# Side-chain changes in a minibinder against an RCK N-terminal domain-containing protein

The site studied here posed a problem of mixed chemistry. Its mostly helical surface carries aromatic and aliphatic side chains alongside charged and polar ones, and a binder must compensate for the water it displaces from each. The target was an RCK N-terminal domain-containing protein from Planctomycetota, possibly a single domain of it, and the binder was a 68-residue miniprotein with two helices.

Target sequence: MPGTYRSEGRMRGHVIIAGYGVGGRFIAEYLKACGVPFVIVEMNPNTCAAQRNIGNQIIEGDISSEEILRKAGIDTASVLALAIPDEDAALRATEAANTIRPEIHIIASTRYTSTGLQALQRGADEVIVAEQAVAQEFYRRIANYMRAHAEAASP

Starting binder: QTFEEQLAVLKKIEKTVKAMRKEMRKEMKRKGISKKTAKEIDNMFEKFIKIIQRNQRQVEVEIELENQ

Backbone model:
Amino acid sequence: MPGTYRSEGRMRGHVIIAGYGVGGRFIAEYLKACGVPFVIVEMNPNTCAAQRNIGNQIIEGDISSEEILRKAGIDTASVLALAIPDEDAALRATEAANTIRPEIHIIASTRYTSTGLQALQRGADEVIVAEQAVAQEFYRRIANYMRAHAEAASP
Amino acid sequence: QTFEEQLAVLKKIEKTVKAMRKEMRKEMKRKGISKKTAKEIDNMFEKFIKIIQRNQRQVEVEIELENQ
Repeated sequence: MPGTYRSEGRMRGHVIIAGYGVGGRFIAEYLKACGVPFVIVEMNPNTCAAQRNIGNQIIEGDISSEEILRKAGIDTASVLALAIPDEDAALRATEAANTIRPEIHIIASTRYTSTGLQALQRGADEVIVAEQAVAQEFYRRIANYMRAHAEAASP
Repeated sequence: QTFEEQLAVLKKIEKTVKAMRKEMRKEMKRKGISKKTAKEIDNMFEKFIKIIQRNQRQVEVEIELENQ
């Protein structure tokens, strides 16, 4: 009868992905590829239903709420990744997270460079401008990989 | 961002990455990149394109759920 249940009702060392539009989806894909556990926070109930069907851990709610941040495990998470298109909501979430846990590492994934700069000023540690720049950043990283391997082949 | 808008963005990214893949193949030939490295880079493009396509299918499911 008793199975091999884990006592972990709460994740540790995980990434909190706030917002599951295009940006949040790419963050999740990278984390899956790296074997890093994550939880998604999203307000849209259809998105939440779809992601539960795929087996992703997802919380329906507003990431700028202390209740939702704690439900997502901010006290034990490694990273808060903000992929919210609403600039004001992203900045409020950054401030709320820093108030609860000042040492939390925050990565902002924004549509606009100006929002990214404001997120850095509010305590975000890194900024990814995700939507229209995703292909350009991917290409740049591959070009750097190619250059490094061509250089390493030369004595 | 509506699901339709998300799908349109994902399709645009796919088109752009495919075009970049073609340009990278030309650049690797021009620079004389080894066949091994060229294959590794091309596989990185293939994996990325498949990720984009998988997310298109997820958004299509979300559209179907919305229409229920």

All structures and binding outcomes were computed, and none was tested experimentally. A script chose the changes. Each variant was built from and compared with the best design at that point, called the parent. Changes always refer to binder residues.

## 1. F48->Q

For F48->Q, the model expected binding to fall. The change replaced an aromatic ring in helix 2 with a polar amide. Neither the starting design nor the variant could be placed reliably on the target, so contacts offered no explanation. The starting design remained the parent.

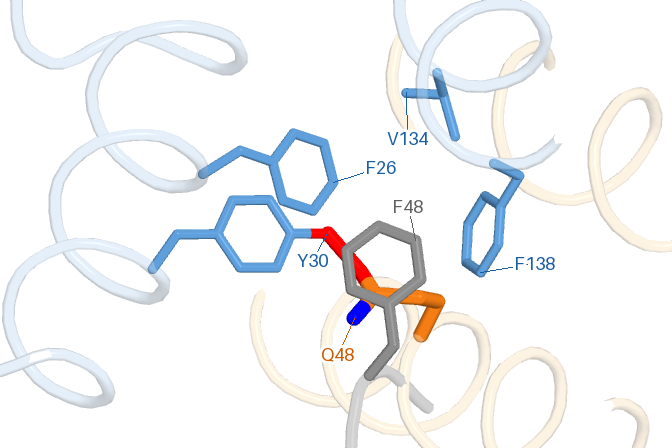
F48->Q beside target F26, Y30, V134 and F138, with the old side chain in gray, the new one in orange and target residues in blue. Each close-up shows one of several predicted models, with close polar atoms joined by dashes; the text follows the consensus of the predictions, so the two can differ.

## 2. Q1->F, R54->H, E62->Y

Relative to the parent, Q1->F, R54->H and E62->Y gave a poorer predicted binder. They added a ring at the N-terminus and replaced two charged side chains in helix 2. The binding position remained uncertain, leaving the decline unexplained, and the changes were dropped.

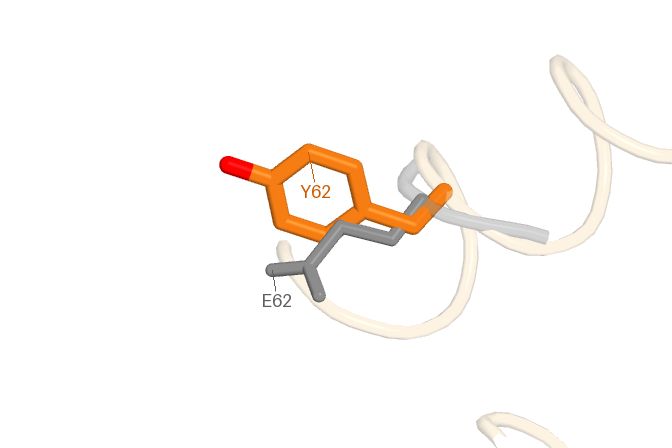
E62->Y, with the old binder superimposed on the new pose and no target residue near enough to draw.

## 3. V9->L, M20->Q, N55->F

Introducing V9->L, M20->Q and N55->F increased predicted affinity. A defined complex emerged. In helix 1, L9 rested against target V22, while Q20 lay against target A135 and Y139 and hydrogen-bonded to the A135 backbone. In helix 2, F55 met target R25 and F26.

Larger nonpolar side chains and a directional hydrogen bond plausibly helped seat the helices, although their contributions could not be separated. This variant became the parent.

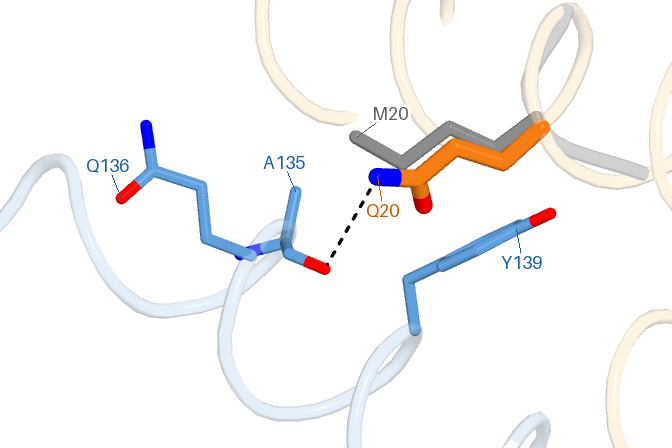
M20->Q beside target A135, Q136 and Y139.

## 4. L10->M, T37->L, E40->V

Following L10->M, T37->L and E40->V, the modelled complex was much less stable. In the parent, L10 in helix 1 contacted target V22 and F26. In helix 2, T37 touched target H149 and E40 hydrogen-bonded to target Y145. Valine cannot form that bond, but any of the changes could have contributed. The variant had no reliable pose and was discarded.

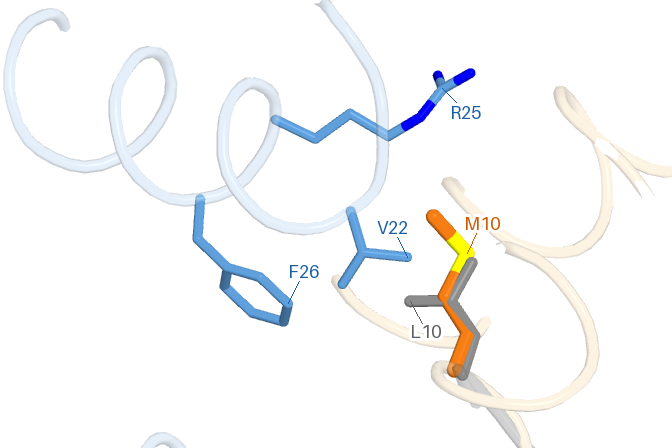
L10->M, overlaid on the parent's pose, with target V22, R25 and F26.

## 5. Q6->N, E40->Y, F48->L

Together, Q6->N, E40->Y and F48->L strongly disfavored predicted binding. They shortened the helix 1 side chain that touched target V22, removed the carboxylate bonded to target Y145, and took away a ring nestled among target F26, V134 and F138. Leucine may have filled that hydrophobic patch poorly, though its effect was not isolated. The pose became uncertain, and the parent was kept.

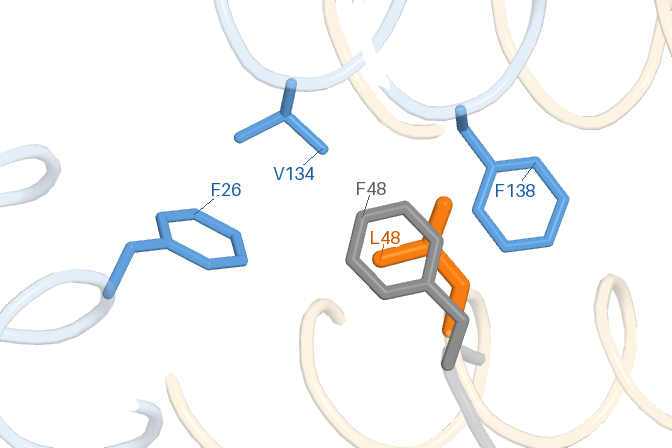
F48->L beside target F26, V134 and F138.

## 6. F55->Y

For F55->Y, the model expected binding to fall sharply. F55 had lain against target R25 and F26, and one added hydroxyl left the binder without a dependable placement. The hydroxyl may have crowded the interface or been buried without a partner. F55 was retained.

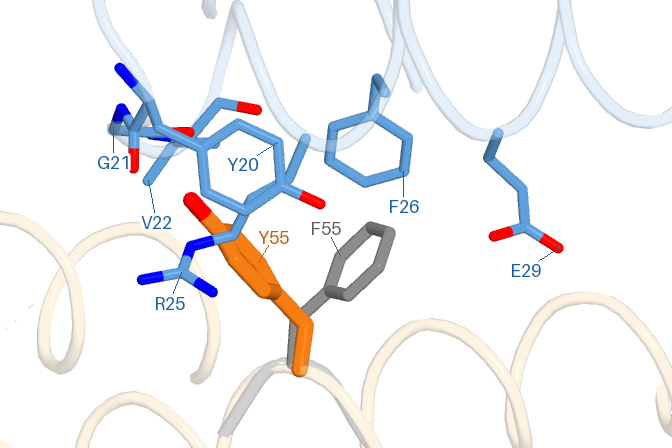
F55->Y, overlaid on the parent's pose, with nearby target residues including R25, F26 and E29.

## 7. I13->W, I51->R, E66->T

Compared with the parent, I13->W, I51->R and E66->T produced a far poorer predicted binder. I13 in helix 1 had only grazed target V22 and F26. In helix 2, I51 had rested on target E29, and E66 had lightly touched target N46. Tryptophan may have been too bulky, and the chance for arginine to pair with E29 did not rescue the combination. No clear pose remained, and the variant was set aside.

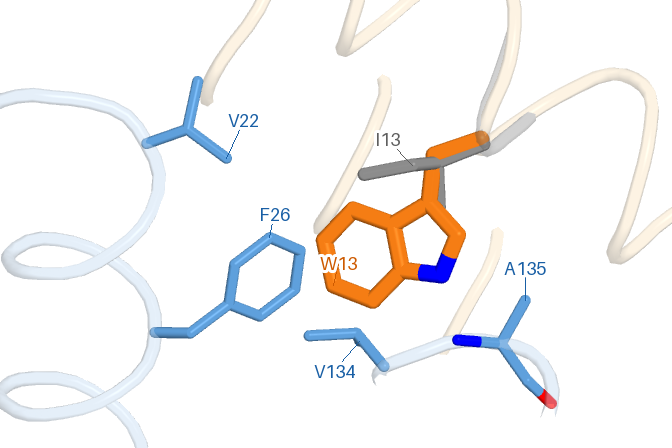
I13->W, overlaid on the parent's pose, with target V22, F26, V134 and A135.

## 8. F48->E

Introducing F48->E greatly decreased predicted affinity. The ring that contacted target F26, V134 and F138 became a carboxylate, and the binder lost its defined position. Lost nonpolar contact and the cost of stripping water from a charge were the likely causes. The parent stood.

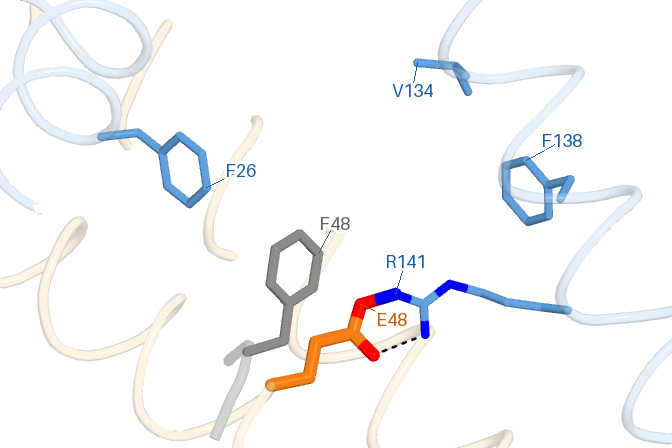
F48->E beside target F26, V134, F138 and R141.

## 9. E40->F

Following E40->F, the predicted complex was far less stable. Phenylalanine could not replace the hydrogen bond to target Y145, and no reliable pose was found. Along with the valine and tyrosine variants, this suggested that the position suited a carboxylate better than a hydrophobic or aromatic group. E40 was kept.

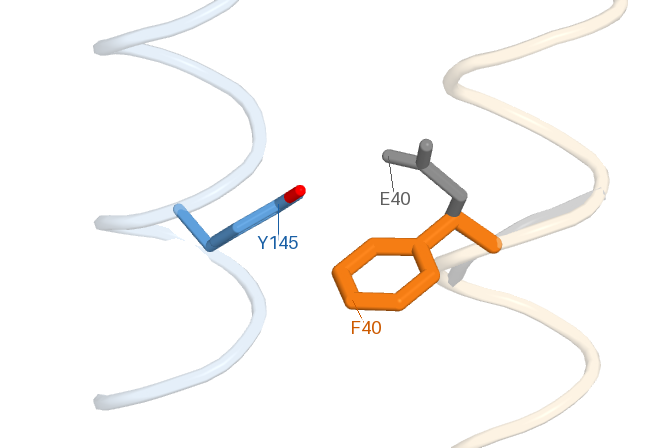
E40->F, overlaid on the parent's pose, with target Y145.

## 10. V17->K, F48->V, R54->H

The combination of V17->K, F48->V and R54->H heavily disfavored modelled binding. It put a charge in helix 1 where V17 had met target F138, shrank the side chain facing target F26, V134 and F138, and removed the arginine that formed a salt bridge with target E29. Each was a plausible liability. The variant could not be placed with confidence and was dropped.

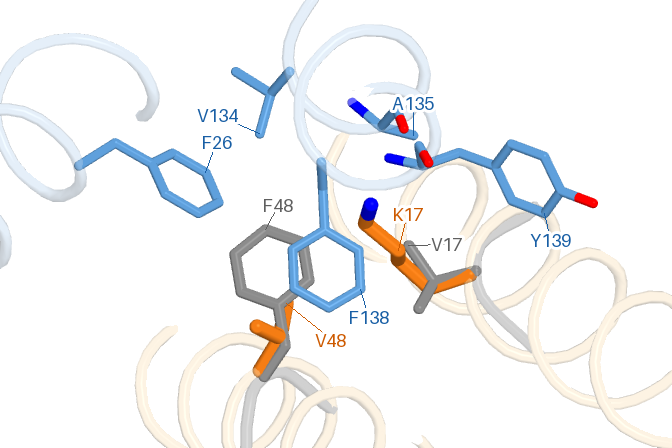
F48->V and V17->K, overlaid on the parent's pose, with target F26, V134, A135, F138 and Y139.

## 11. K31->L

For K31->L, the model expected binding to rise substantially. At the end of helix 1, K31 had made only glancing contact with target M146, whereas L31 packed against it. A branched hydrocarbon probably suited the nonpolar methionine better than a flexible, charged lysine did. This variant became the parent.

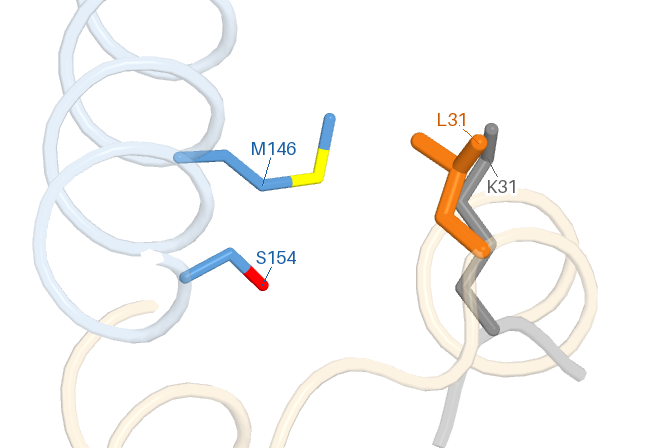
K31->L beside target M146 and S154.

## 12. F48->V, R54->L, Q58->E

Against the new parent, F48->V, R54->L and Q58->E yielded a much poorer predicted binder. These helix 2 changes removed the ring facing target F26, V134 and F138, eliminated the salt bridge to target E29, and altered a hydrogen-bond partner of target R25. As in variant 10, losing both F48 and R54 coincided with an uncertain pose. The parent was unchanged.

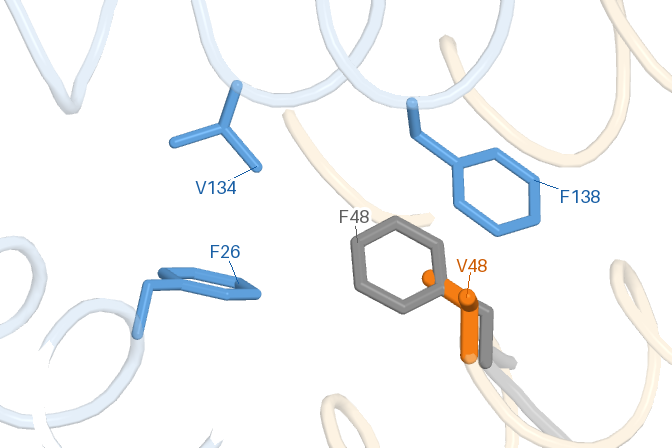
F48->V, overlaid on the parent's pose, with target F26, V134 and F138.

## 13. L9->Y, L10->Y, F55->A

Introducing L9->Y, L10->Y and F55->A markedly lowered predicted affinity. Both leucines had contacted target V22, with L9 also reaching target E131 and L10 reaching target F26. F55 had covered target R25, F26 and E29. Two tyrosines may have overfilled one part of this region while alanine left a gap in another. The variant lacked a defined pose and was discarded.

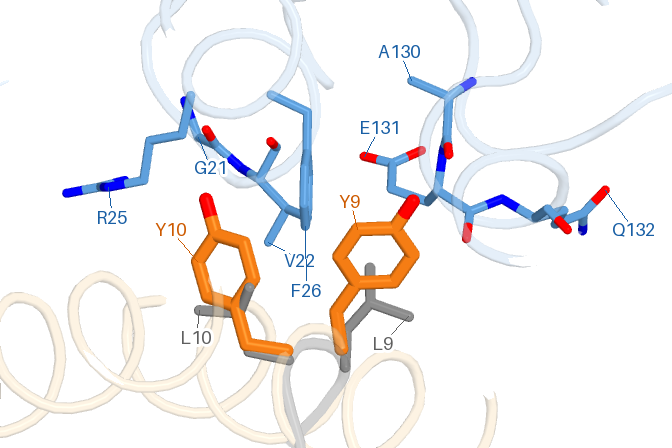
L9->Y and L10->Y, overlaid on the parent's pose, with nearby target residues including V22, F26 and E131.

## 14. Q58->E

Following Q58->E, the modelled complex was about equally stable. The hydrogen bond to target R25 became a salt bridge, and E58 also hydrogen-bonded to target Q51. The cost of desolvating the charge may have offset these gains. The result suggested that this change was not the main liability in variant 12, but the parent kept Q58.

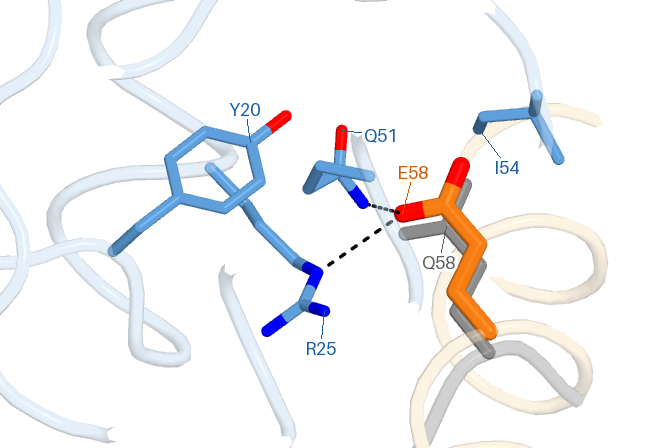
Q58->E beside target Y20, R25, Q51 and I54.

## 15. E27->R, I41->L, F48->Y

Combined, E27->R, I41->L and F48->Y strongly disfavored predicted binding. E27 in helix 1 had only brushed target M146, while I41 in helix 2 had fitted against target I142, Y145 and M146. Tyrosine preserved the ring at position 48 but brought a hydroxyl to a hydrophobic patch. With no trustworthy pose, the loss could not be assigned to one change, and none was kept.

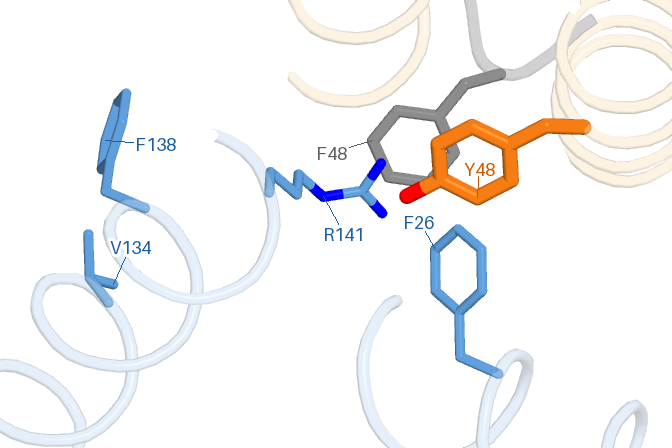
F48->Y beside target F26, V134, F138 and R141.

## 16. E23->N, F55->Y, E62->D

For E23->N, F55->Y and E62->D, the model expected a steep fall in binding. E23 in helix 1 had been marginal, just reaching target Y139. E62 had formed a salt bridge with target R25, hydrogen-bonded to target T47 and touched target A50, and aspartate may have been too short to do the same. However, F55->Y alone had sufficed to unsettle the pose, as happened again here. The variant was dropped.

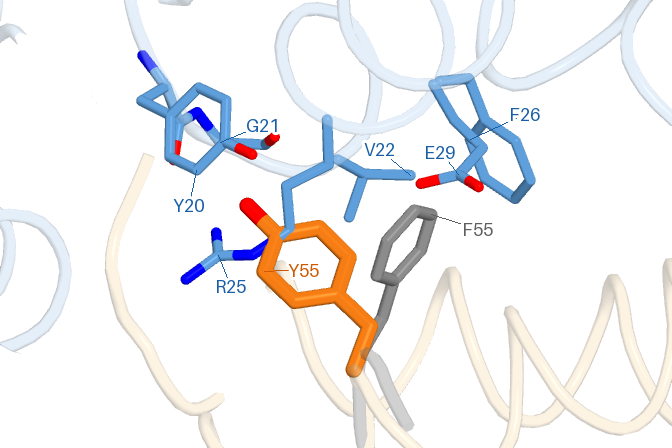
F55->Y, overlaid on the parent's pose, with nearby target residues including R25, F26 and E29.

## 17. L9->H, T37->A, F55->M

Relative to the parent, L9->H, T37->A and F55->M made a far weaker predicted binder. A pose persisted, with M55 still against target R25, F26 and E29. However, H9 lost target E131 and only grazed V22, while A37 lost target H149. Binder I41 also lost contact with target I142, and binder Q58 lost its hydrogen bond to R25. The fit appeared to have loosened in several places, and the parent was retained.

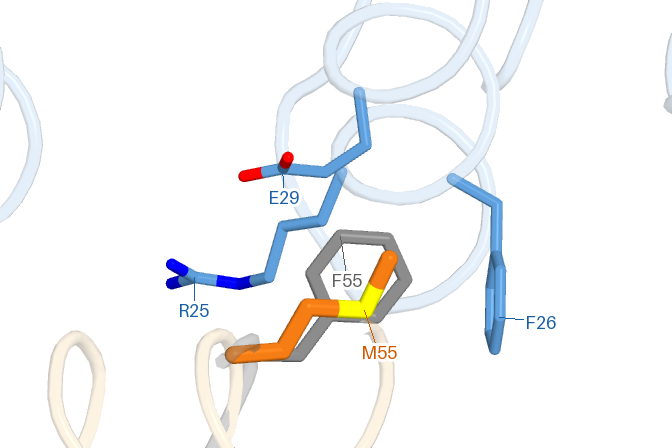
F55->M, with the old binder superimposed on the new pose, beside target R25, F26 and E29.

## 18. L9->T, L31->M, F45->L

Introducing L9->T, L31->M and F45->L sharply reduced predicted affinity. T9 kept target V22 but lost E131, and M31 still met target M146. In helix 2, L45 kept target F138 and I142 but lost Y139. Binder T16 and V17 lost contact with target A135, and binder Q20 lost its hydrogen bond to that residue's backbone. The smaller side chains may have let helix 1 shift. The changes were discarded.

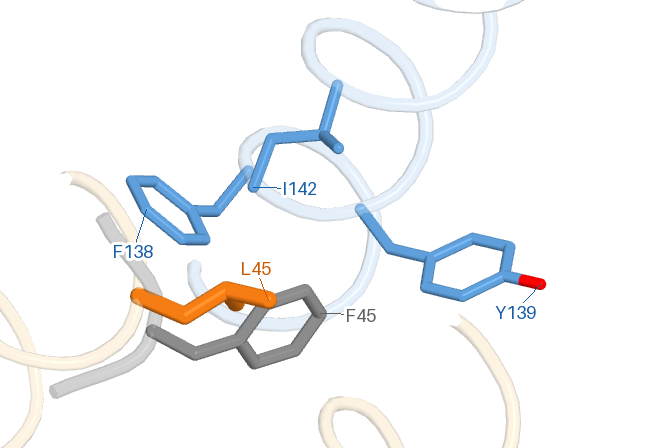
F45->L beside target F138, Y139 and I142.

## 19. F3->L, K47->G, Q58->E

Following F3->L, K47->G and Q58->E, the predicted complex was more stable. In helix 1, F3 had rested on target N44 and N46, whereas L3 only brushed N44 and T47, and binder Q6 gained contact with target G21. Position 47 in helix 2 made no lasting target contact before or after. E58 again formed a salt bridge with target R25 and a hydrogen bond with Q51.

Because Q58->E alone had been neutral, the gain probably involved another change, perhaps by letting helix 1 settle closer. The contacts did not establish this. All three changes were kept.

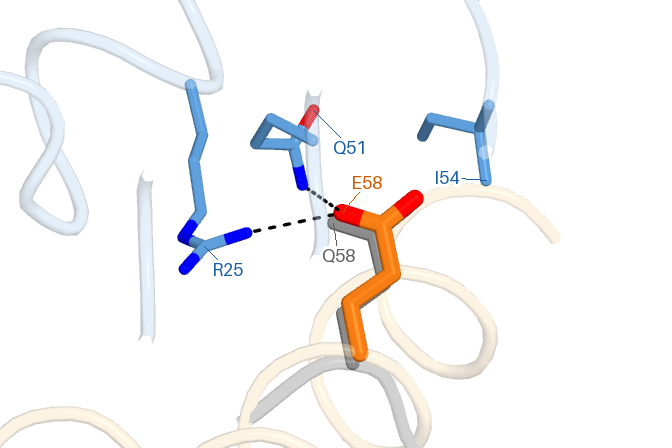
Q58->E beside target R25, Q51 and I54.

## The resulting design

Variant 19 was the best design overall, with a confidently modelled interface and far better predicted binding than the start. It carried F3->L, V9->L, M20->Q, K31->L, K47->G, N55->F and Q58->E.

Final binder: QTLEEQLALLKKIEKTVKAQRKEMRKEMKRLGISKKTAKEIDNMFEGFIKIIQRFQREVEVEIELENQ

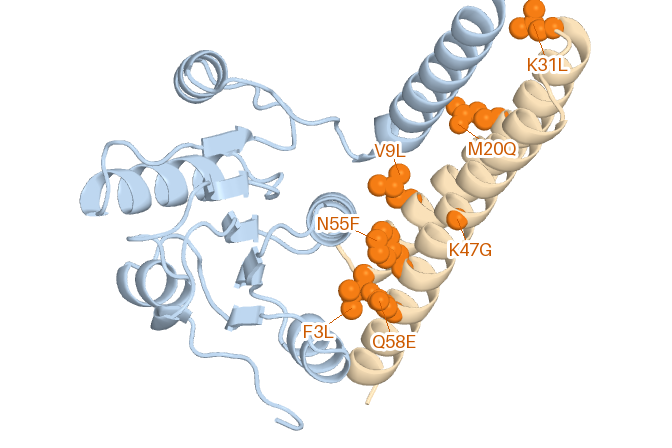
The final complex, with the target in pale blue, the binder in pale orange and side chains that differ from the start as orange spheres.

## What the predictions favor at this site

The predictions favored a continuous hydrophobic face across both binder helices. Binder L9, L10 and I13 covered target V22 and F26, while F48 met target F26, V134 and F138, and F55 met target R25 and F26. Binder V17, M24, I41, M44 and F45 extended this face along the target helix from A135 to M146, with L31 against M146. Single changes supported phenylalanine at positions 48 and 55, and leucine over lysine at 31.

Polar side chains were favored where they had partners: binder E40 with target Y145, Q20 with the A135 backbone, R54 with E29, and E62 with R25 and T47. Of these, only E40 was tested alone. Position 58 accepted either glutamine or glutamate.

The clearest things to avoid were a polar or charged residue at 48, a hydroxyl on the ring at 55, and a hydrophobic replacement for E40. Replacing L9, L10 or R54 also accompanied losses in predicted binding, though only in combination with other changes.